The target is the rhodanese domain of YibN, an uncharacterized protein from Escherichia coli.

Target sequence: NKEDAVVVDLRQRDDFRKGHIAGSINLLPSEIKANNVGELEKHKDKPVIVVDGSGMQCQEPANALTKAGFAQVFVLKEGVAGWAGENLPLVRGK

Starting minibinder: SLRRAFRIYRRFEGVNPGISAAARARLAVLVLRQQGAPEFVRAARRIERALERLERRGYSAEEATRIVERYLESQ

Here is the predicted structure of the unmutated complex.
């Protein structure tokens, strides 16, 4: 039984497809605000990491997730750019 | 490798109140394991254990983080 963290990527689909953290769920801030979180709904008890391109616009969506009952919400400082800057892997597509 | 693991730890900021430094570090371990970076996983676990020990001794999450940072800078 693996314990996993769930990564939520807020970027537009085209940016997501160009490179994202493997396994990320792509959700737009508007979808989170509307409480339309799709498959993320079943992961309320897992740690959730909210990411964007540079880490500057994650706070409002992250706060919305805590209000929606997500127990452990984190933001990735410096976003996908910072992740790539540490030479951590990205995947393309989908 | 320890300095890089610590930088990665620093990037995960908890949104819910009261998240400990150890919990934050444990998240970094989970993510690095999921992403298949075994050399970072071992370093991240060392960071996690150090923070956990400091918090058990009564240091706040912020103090524990600062202590580990200073130690790594002196190396």
């Amino acid at each position: 039984n693996k314990e996993d963290a769930v990564v939520v990527d807020l970027r537009q689909r085209d940016d997501f497809r160009k490179g994202h953290i493997a396994g990320s769920i792509n959700l737009l801030p508007s979808e989170i605000k509307a409480n339309n979180v799709g498959e993320l709904e079943k992961h309320k008890d897992k740690p959730v990491i909210v990411v964007d391109g540079s880490g500057m616009q994650c706070q409002e969506p992250a706060n919305a997730l805590t209000k929606a009952g997500f127990a452990q919400v984190f933001v990735l400082k410096e976003g996908v750019a910072g992740w790539a800057g540490e030479n951590l892997p990205l995947v393309r597509g989908k | 490798s320890l300095r890089r693991a610590f930088r990665i730890y620093r990037r995960f900021e908890g949104v819910n109140p009261g998240i400990s430094a150890a919990a934050r570090a444990r998240l970094a371990v989970l993510v690095l394991r999921q992403q298949g970076a075994p050399e970072f996983v071992r370093a991240a676990r060392r960071i996690e254990r150090a923070l956990e020990r400091l918090e058990r001794r009564g240091y706040s999450a912020e103090e524990a983080t600062r202590i580990v940072e200073r130690y790594l800078e002196s190396q």

All structures and binding effects described here were computed, and would need experiments to confirm them.

## Trial 1: Arg11, Asn16 and Gln35

Together, R11I, N16E and Q35L were predicted to diminish binding sharply relative to the starting design, which remained the incumbent. In the binder's first helix, Ile11 kept a backbone hydrogen bond with target Lys77 but gave up salt bridges to Glu78 and Glu86. In the binder's loop, Glu16 lost the asparagine's hydrogen bonds to the target backbone at Ala71 and Val73, while Leu35, in the second helix, lost one to target Ala22. With three polar anchors removed at once, no single change could be blamed.

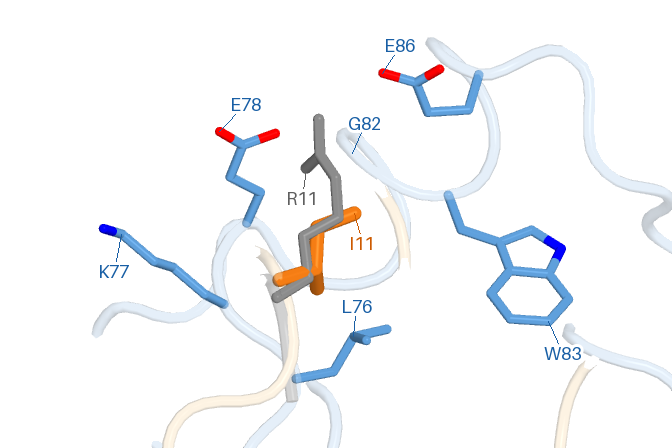
R11I near target Lys77, Glu78 and Glu86, with the old side chain gray, the new one orange and target residues blue. Throughout, dashed lines are the polar contacts of just the one model drawn; the description keeps to bonds found in a majority of the models.

## Trial 2: Arg4, Arg11 and Glu13

The predicted effect of R4E, R11E and E13Q was strongly negative. The variant could not be placed reliably on the target, so its contacts were unknown. Binder Arg4 and Arg11 had both engaged target Glu86, and Arg11 also Glu78, so glutamates here may have been repelled by that acidic patch.

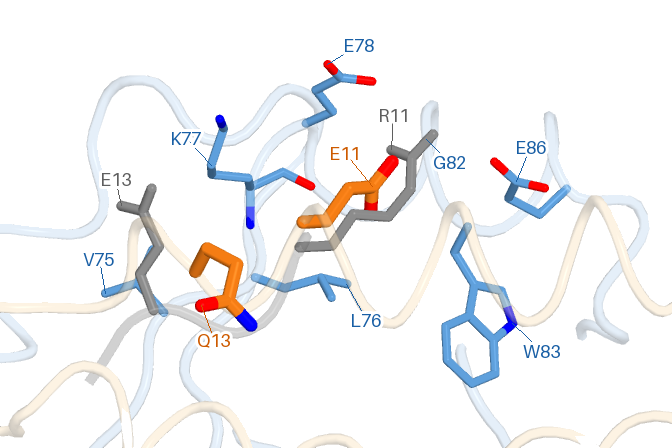
R11E and E13Q laid onto the incumbent's pose, near target Val75, Lys77, Glu78 and Glu86.

## Trial 3: Phe12

F12W, in the binder's strand, was predicted to be very damaging. Phenylalanine had rested against target Ile49 and Leu76, whereas tryptophan touched Leu76 and Trp83, and binder Val15 lost contact with target Thr66. The larger ring probably fitted this hydrophobic site poorly.

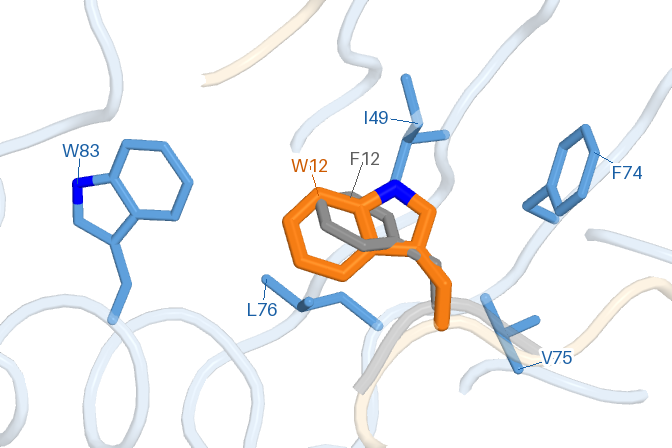
F12W among target Ile49, Leu76 and Trp83.

## Trial 4: Leu27

L27Y, in the binder's second helix, was predicted to diminish binding. Tyrosine kept the contacts with target Pro47 and Phe74 and added a hydrogen bond to Gln72, but no longer touched Ile49. The new bond apparently did not repay the cost of accommodating a bulkier, more polar side chain.

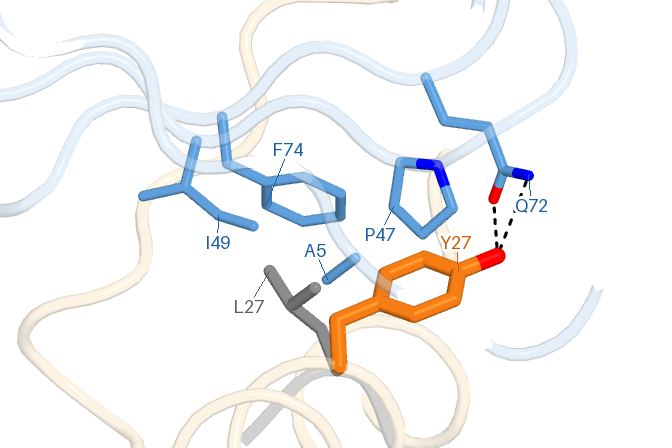
L27Y beside target Pro47, Ile49, Gln72 and Phe74.

## Trial 5: Phe40

F40L, in the binder's third helix, was predicted to be advantageous, and the variant became the incumbent. Phenylalanine had leaned on target Leu88, which leucine only grazed. Elsewhere, binder Val31 reached target Val7 and binder Arg33 hydrogen-bonded to the backbone of target Glu3, while a few other contacts lapsed. The binder may have settled differently, but the local contacts did not explain the gain.

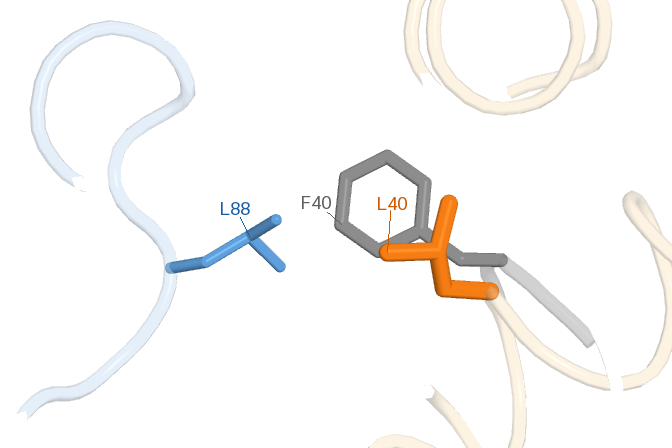
F40L next to target Leu88.

## Trial 6: Phe12

For F12E, the predicted effect was severely negative. No dependable binding arrangement emerged. The phenylalanine had lain against target Ile49 and Leu76, and burying a carboxylate there would likely strip it of water without offering a polar partner.

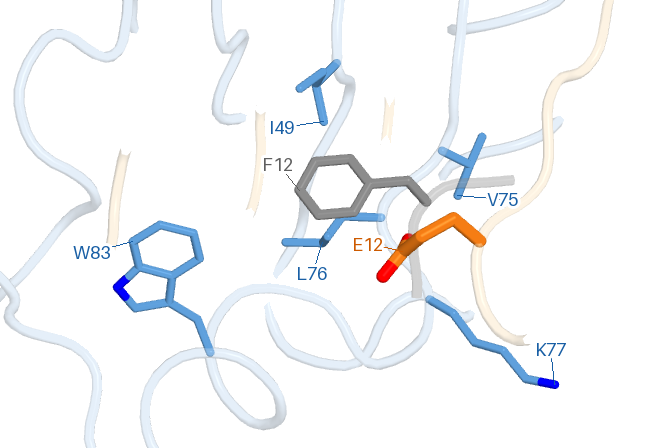
F12E with target Ile49, Leu76 and Trp83.

## Trial 7: Phe12

F12L was predicted to be tolerated, leaving the incumbent in place. Leucine touched target Ile49 and Leu76 just as phenylalanine had. Set beside tryptophan and glutamate, this suggested that the site needed a hydrophobic side chain of suitable size, aromatic or not.

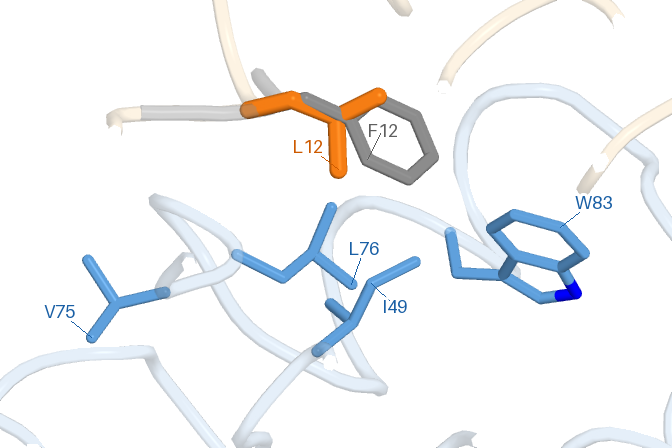
F12L among target Ile49, Leu76 and Trp83.

## Trial 8: Arg57

R57S, in the binder's third helix, left predicted binding essentially unchanged and was not kept. Neither side chain made lasting contact with the target, which probably explained the indifference.

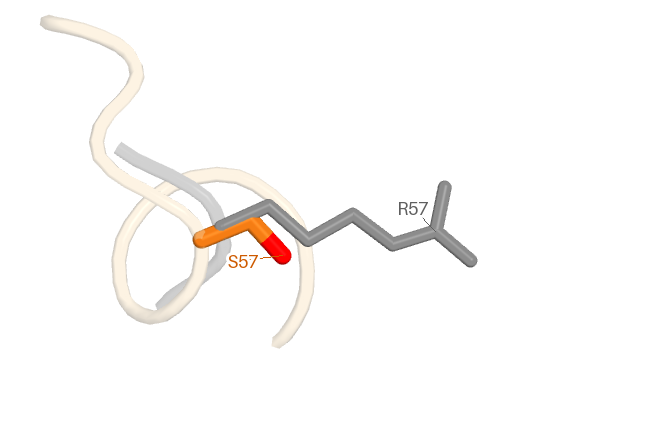
R57S, with no target residue near enough to be drawn.

## Trial 9: Gly14

G14P, in the binder's strand, was predicted to boost binding and joined F40L in the incumbent. Glycine had only brushed target Val73 and Phe74, whereas proline sat against Phe74. Binder Val15 and Asn16 both gained contact with target Thr66, and Asn16 added a hydrogen bond to the backbone of target Phe70. Proline restricts the backbone far more than glycine does, so it may have held the adjoining loop in a favorable shape.

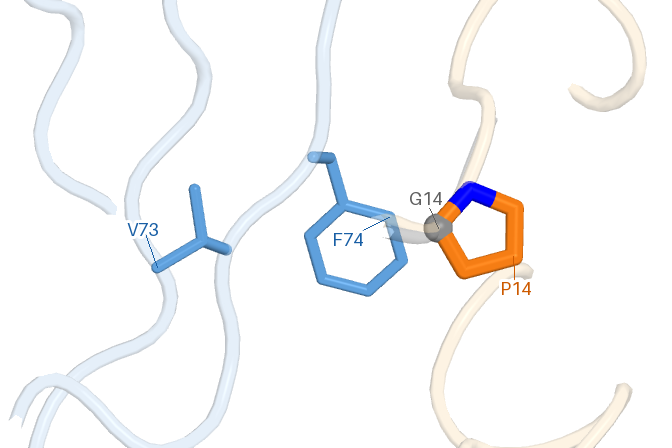
G14P beside target Val73 and Phe74.

## Trial 10: Gln35

The predicted effect of Q35N was neutral, so the binder kept Gln35. Both amides hydrogen-bonded to the backbone of target Ala22 and touched Trp83, suggesting that a side chain one carbon shorter could do the same job.

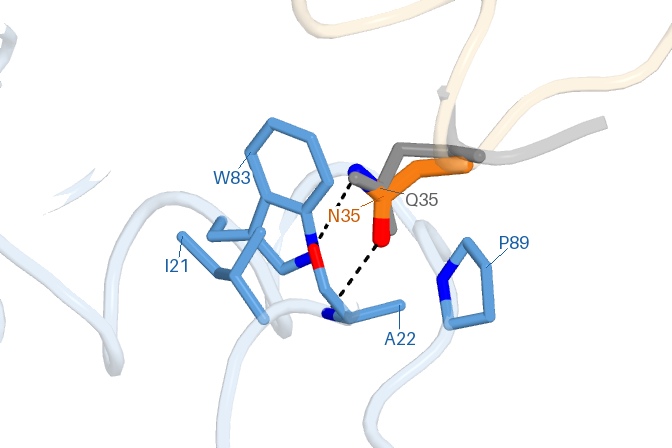
Q35N near target Ile21, Ala22, Trp83 and Pro89.

## Trial 11: Pro14

P14Y was predicted to diminish binding greatly. Although tyrosine touched target Val73 as well as Phe74, the binder's loop lost the contacts with target Thr66 and Phe70 that had arrived with proline. Shaping the backbone seemed to matter more here than covering extra surface.

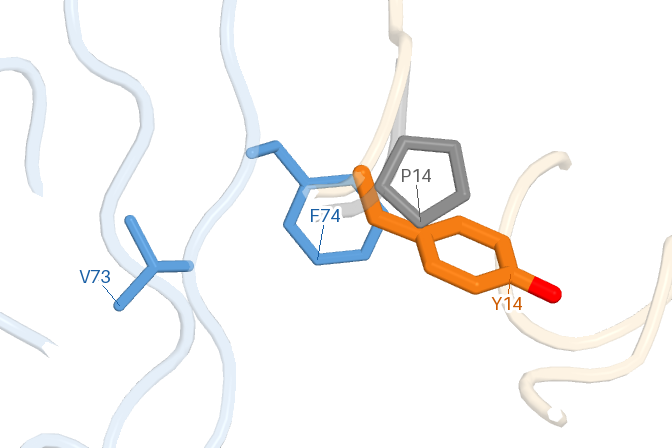
P14Y beside target Val73 and Phe74.

## Trial 12: Arg4, Arg11 and Leu27

R4M, R11K and L27A had a positive predicted effect, and all three entered the incumbent. Binder Met4 traded a hydrogen bond to the backbone of target Glu86 for packing against Glu86 and Leu88. Binder Lys11 kept the backbone bond with target Lys77 and the salt bridge to Glu78, though not the one to Glu86. The smaller Ala27 still touched target Pro47 and Phe74 but released Ile49, which binder Val31 now reached. The trial could not show which change produced the gain.

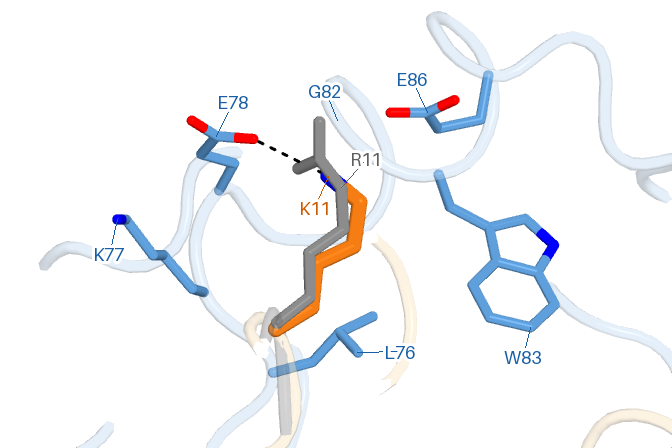
R11K near target Lys77, Glu78 and Glu86.

## Trial 13: Lys11, Arg45 and Glu48

K11Q, R45E and E48L were predicted to be tolerated as a group, but were not carried forward. Binder Gln11 lost the salt bridge to target Glu78 and the contact with Glu86 while keeping the backbone bond with Lys77. Positions 45 and 48, in the binder's third helix, had no persistent target contact before or after. A positive charge at position 11 thus appeared dispensable in this setting.

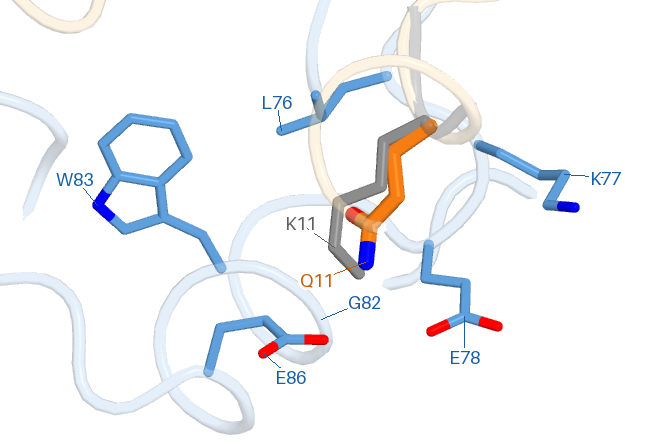
K11Q near target Lys77, Glu78 and Glu86.

## Trial 14: Val15

V15I, in the binder's loop, made little difference to predicted binding, and the incumbent stood. Isoleucine preserved valine's contacts with target Ala62, Thr66, Val73 and Phe74, including the backbone hydrogen bond with Val73. It also reached target Val75, to no evident benefit.

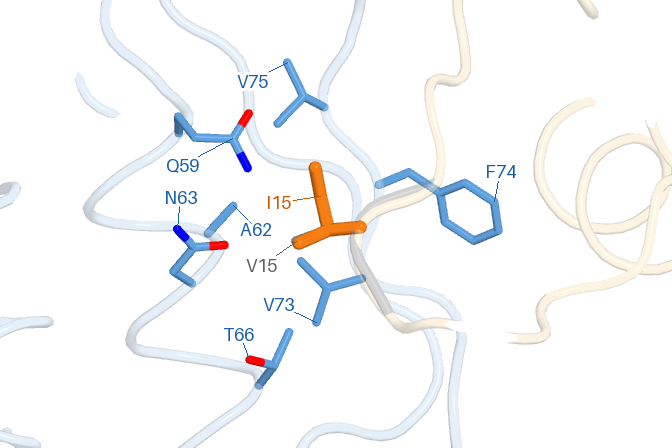
V15I among target Ala62, Thr66, Val73, Phe74 and Val75.

## Trial 15: Ile8, Glu13 and Leu40

Combining I8A, E13I and L40R had a neutral predicted effect, and none was retained. Binder Ala8 and Met4 lost touch with target Leu88, but binder Arg40 and Leu32 now lay against it, and Arg40 hydrogen-bonded to the backbone of target Glu86. These shifts may have offset one another. In the binder's strand, Ile13 kept the contact with target Lys77 and the hydrogen bond with Val75, which uses only backbone atoms.

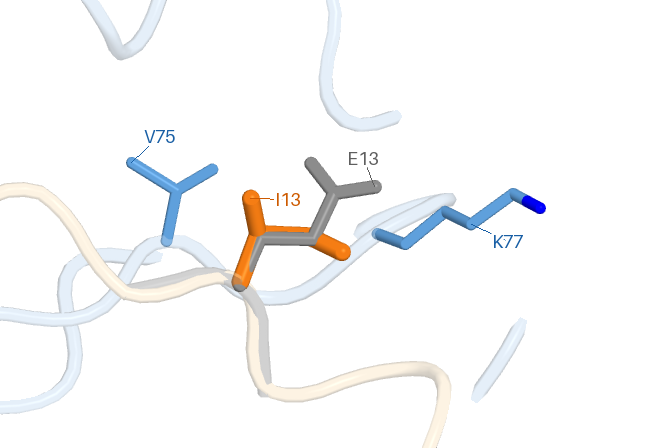
E13I beside target Val75 and Lys77.

## Trial 16: Arg24

R24I, in the binder's second helix, was predicted to be tolerated but did not displace the incumbent. Both side chains rested on target Phe74, so isoleucine plausibly supplied the same kind of surface as arginine's hydrocarbon stem.

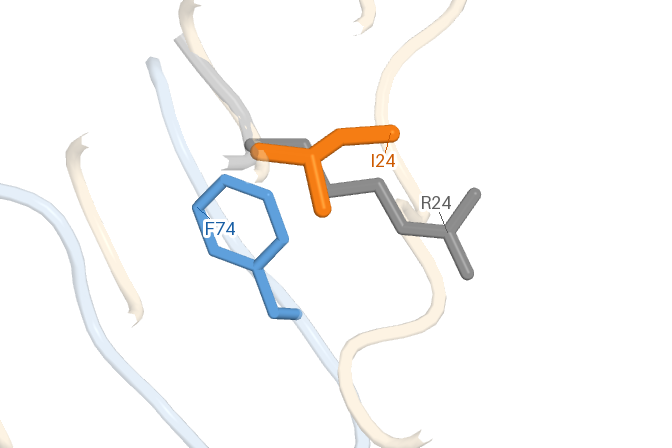
R24I next to target Phe74.

## Trial 17: Asn16, Arg26 and Ala27

N16R, R26L and A27K together were predicted to be damaging. Binder Arg16 lost the asparagine's hydrogen bonds to the target backbone at Phe70 and Val73, and neighboring Val15 let go of target Ala62 and Thr66. In the binder's second helix, Leu26 forfeited a salt bridge to target Glu3, while Lys27 gained a hydrogen bond to target Gln72. The loosened loop was a plausible cause, though no change was tested alone.

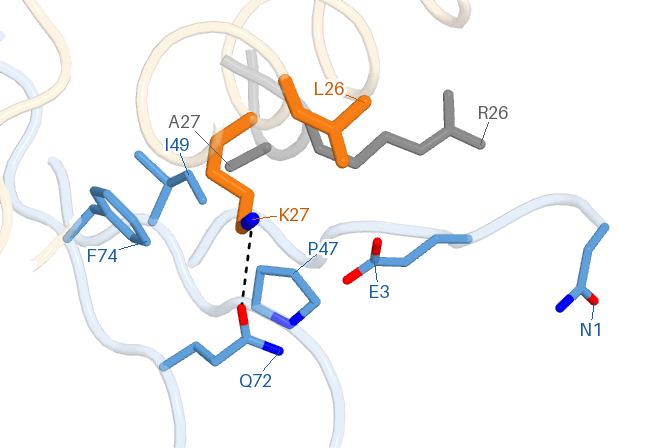
A27K and R26L near target Glu3, Pro47, Gln72 and Phe74.

## The resulting design

The best design overall came from trial 12. It carried R4M, R11K, G14P, L27A and F40L, and was predicted to bind far better than the start.

Final sequence: SLRMAFRIYRKFEPVNPGISAAARARAAVLVLRQQGAPELVRAARRIERALERLERRGYSAEEATRIVERYLESQ

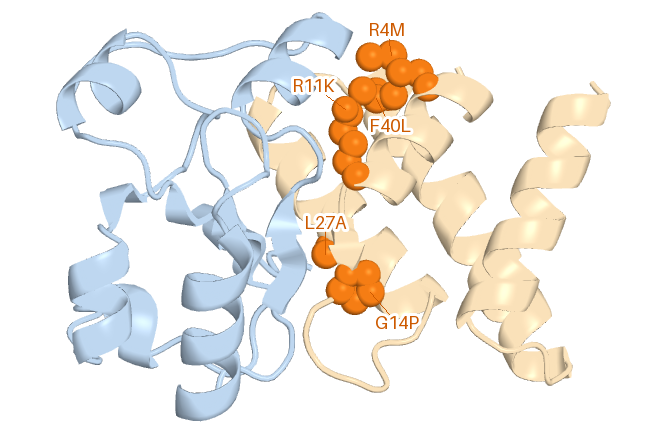
The whole final complex, with the target pale blue, the binder pale orange and side chains that differ from the start as orange spheres.

The predictions favor a binder whose residues 11, 13 and 15 pair backbone to backbone with target Lys77, Val75 and Val73. Along that stretch of the binder, they favor phenylalanine or leucine at 12 against target Ile49 and Leu76, proline at 14, and valine or isoleucine at 15. They also support asparagine at 16 and an amide at 35 to bond with the target backbone, although these were removed only alongside other changes.

Around this core, the favored binder has alanine at 27 against target Pro47 and Phe74, methionine at 4 and leucine at 40 near target Leu88, and Arg7 and Lys11 facing target Glu86 and Glu78, with glutamine at 11 also tolerated. The predictions argue against tryptophan or glutamate at binder position 12, tyrosine at 14 or 27 and, less certainly, acidic side chains facing the target's glutamates.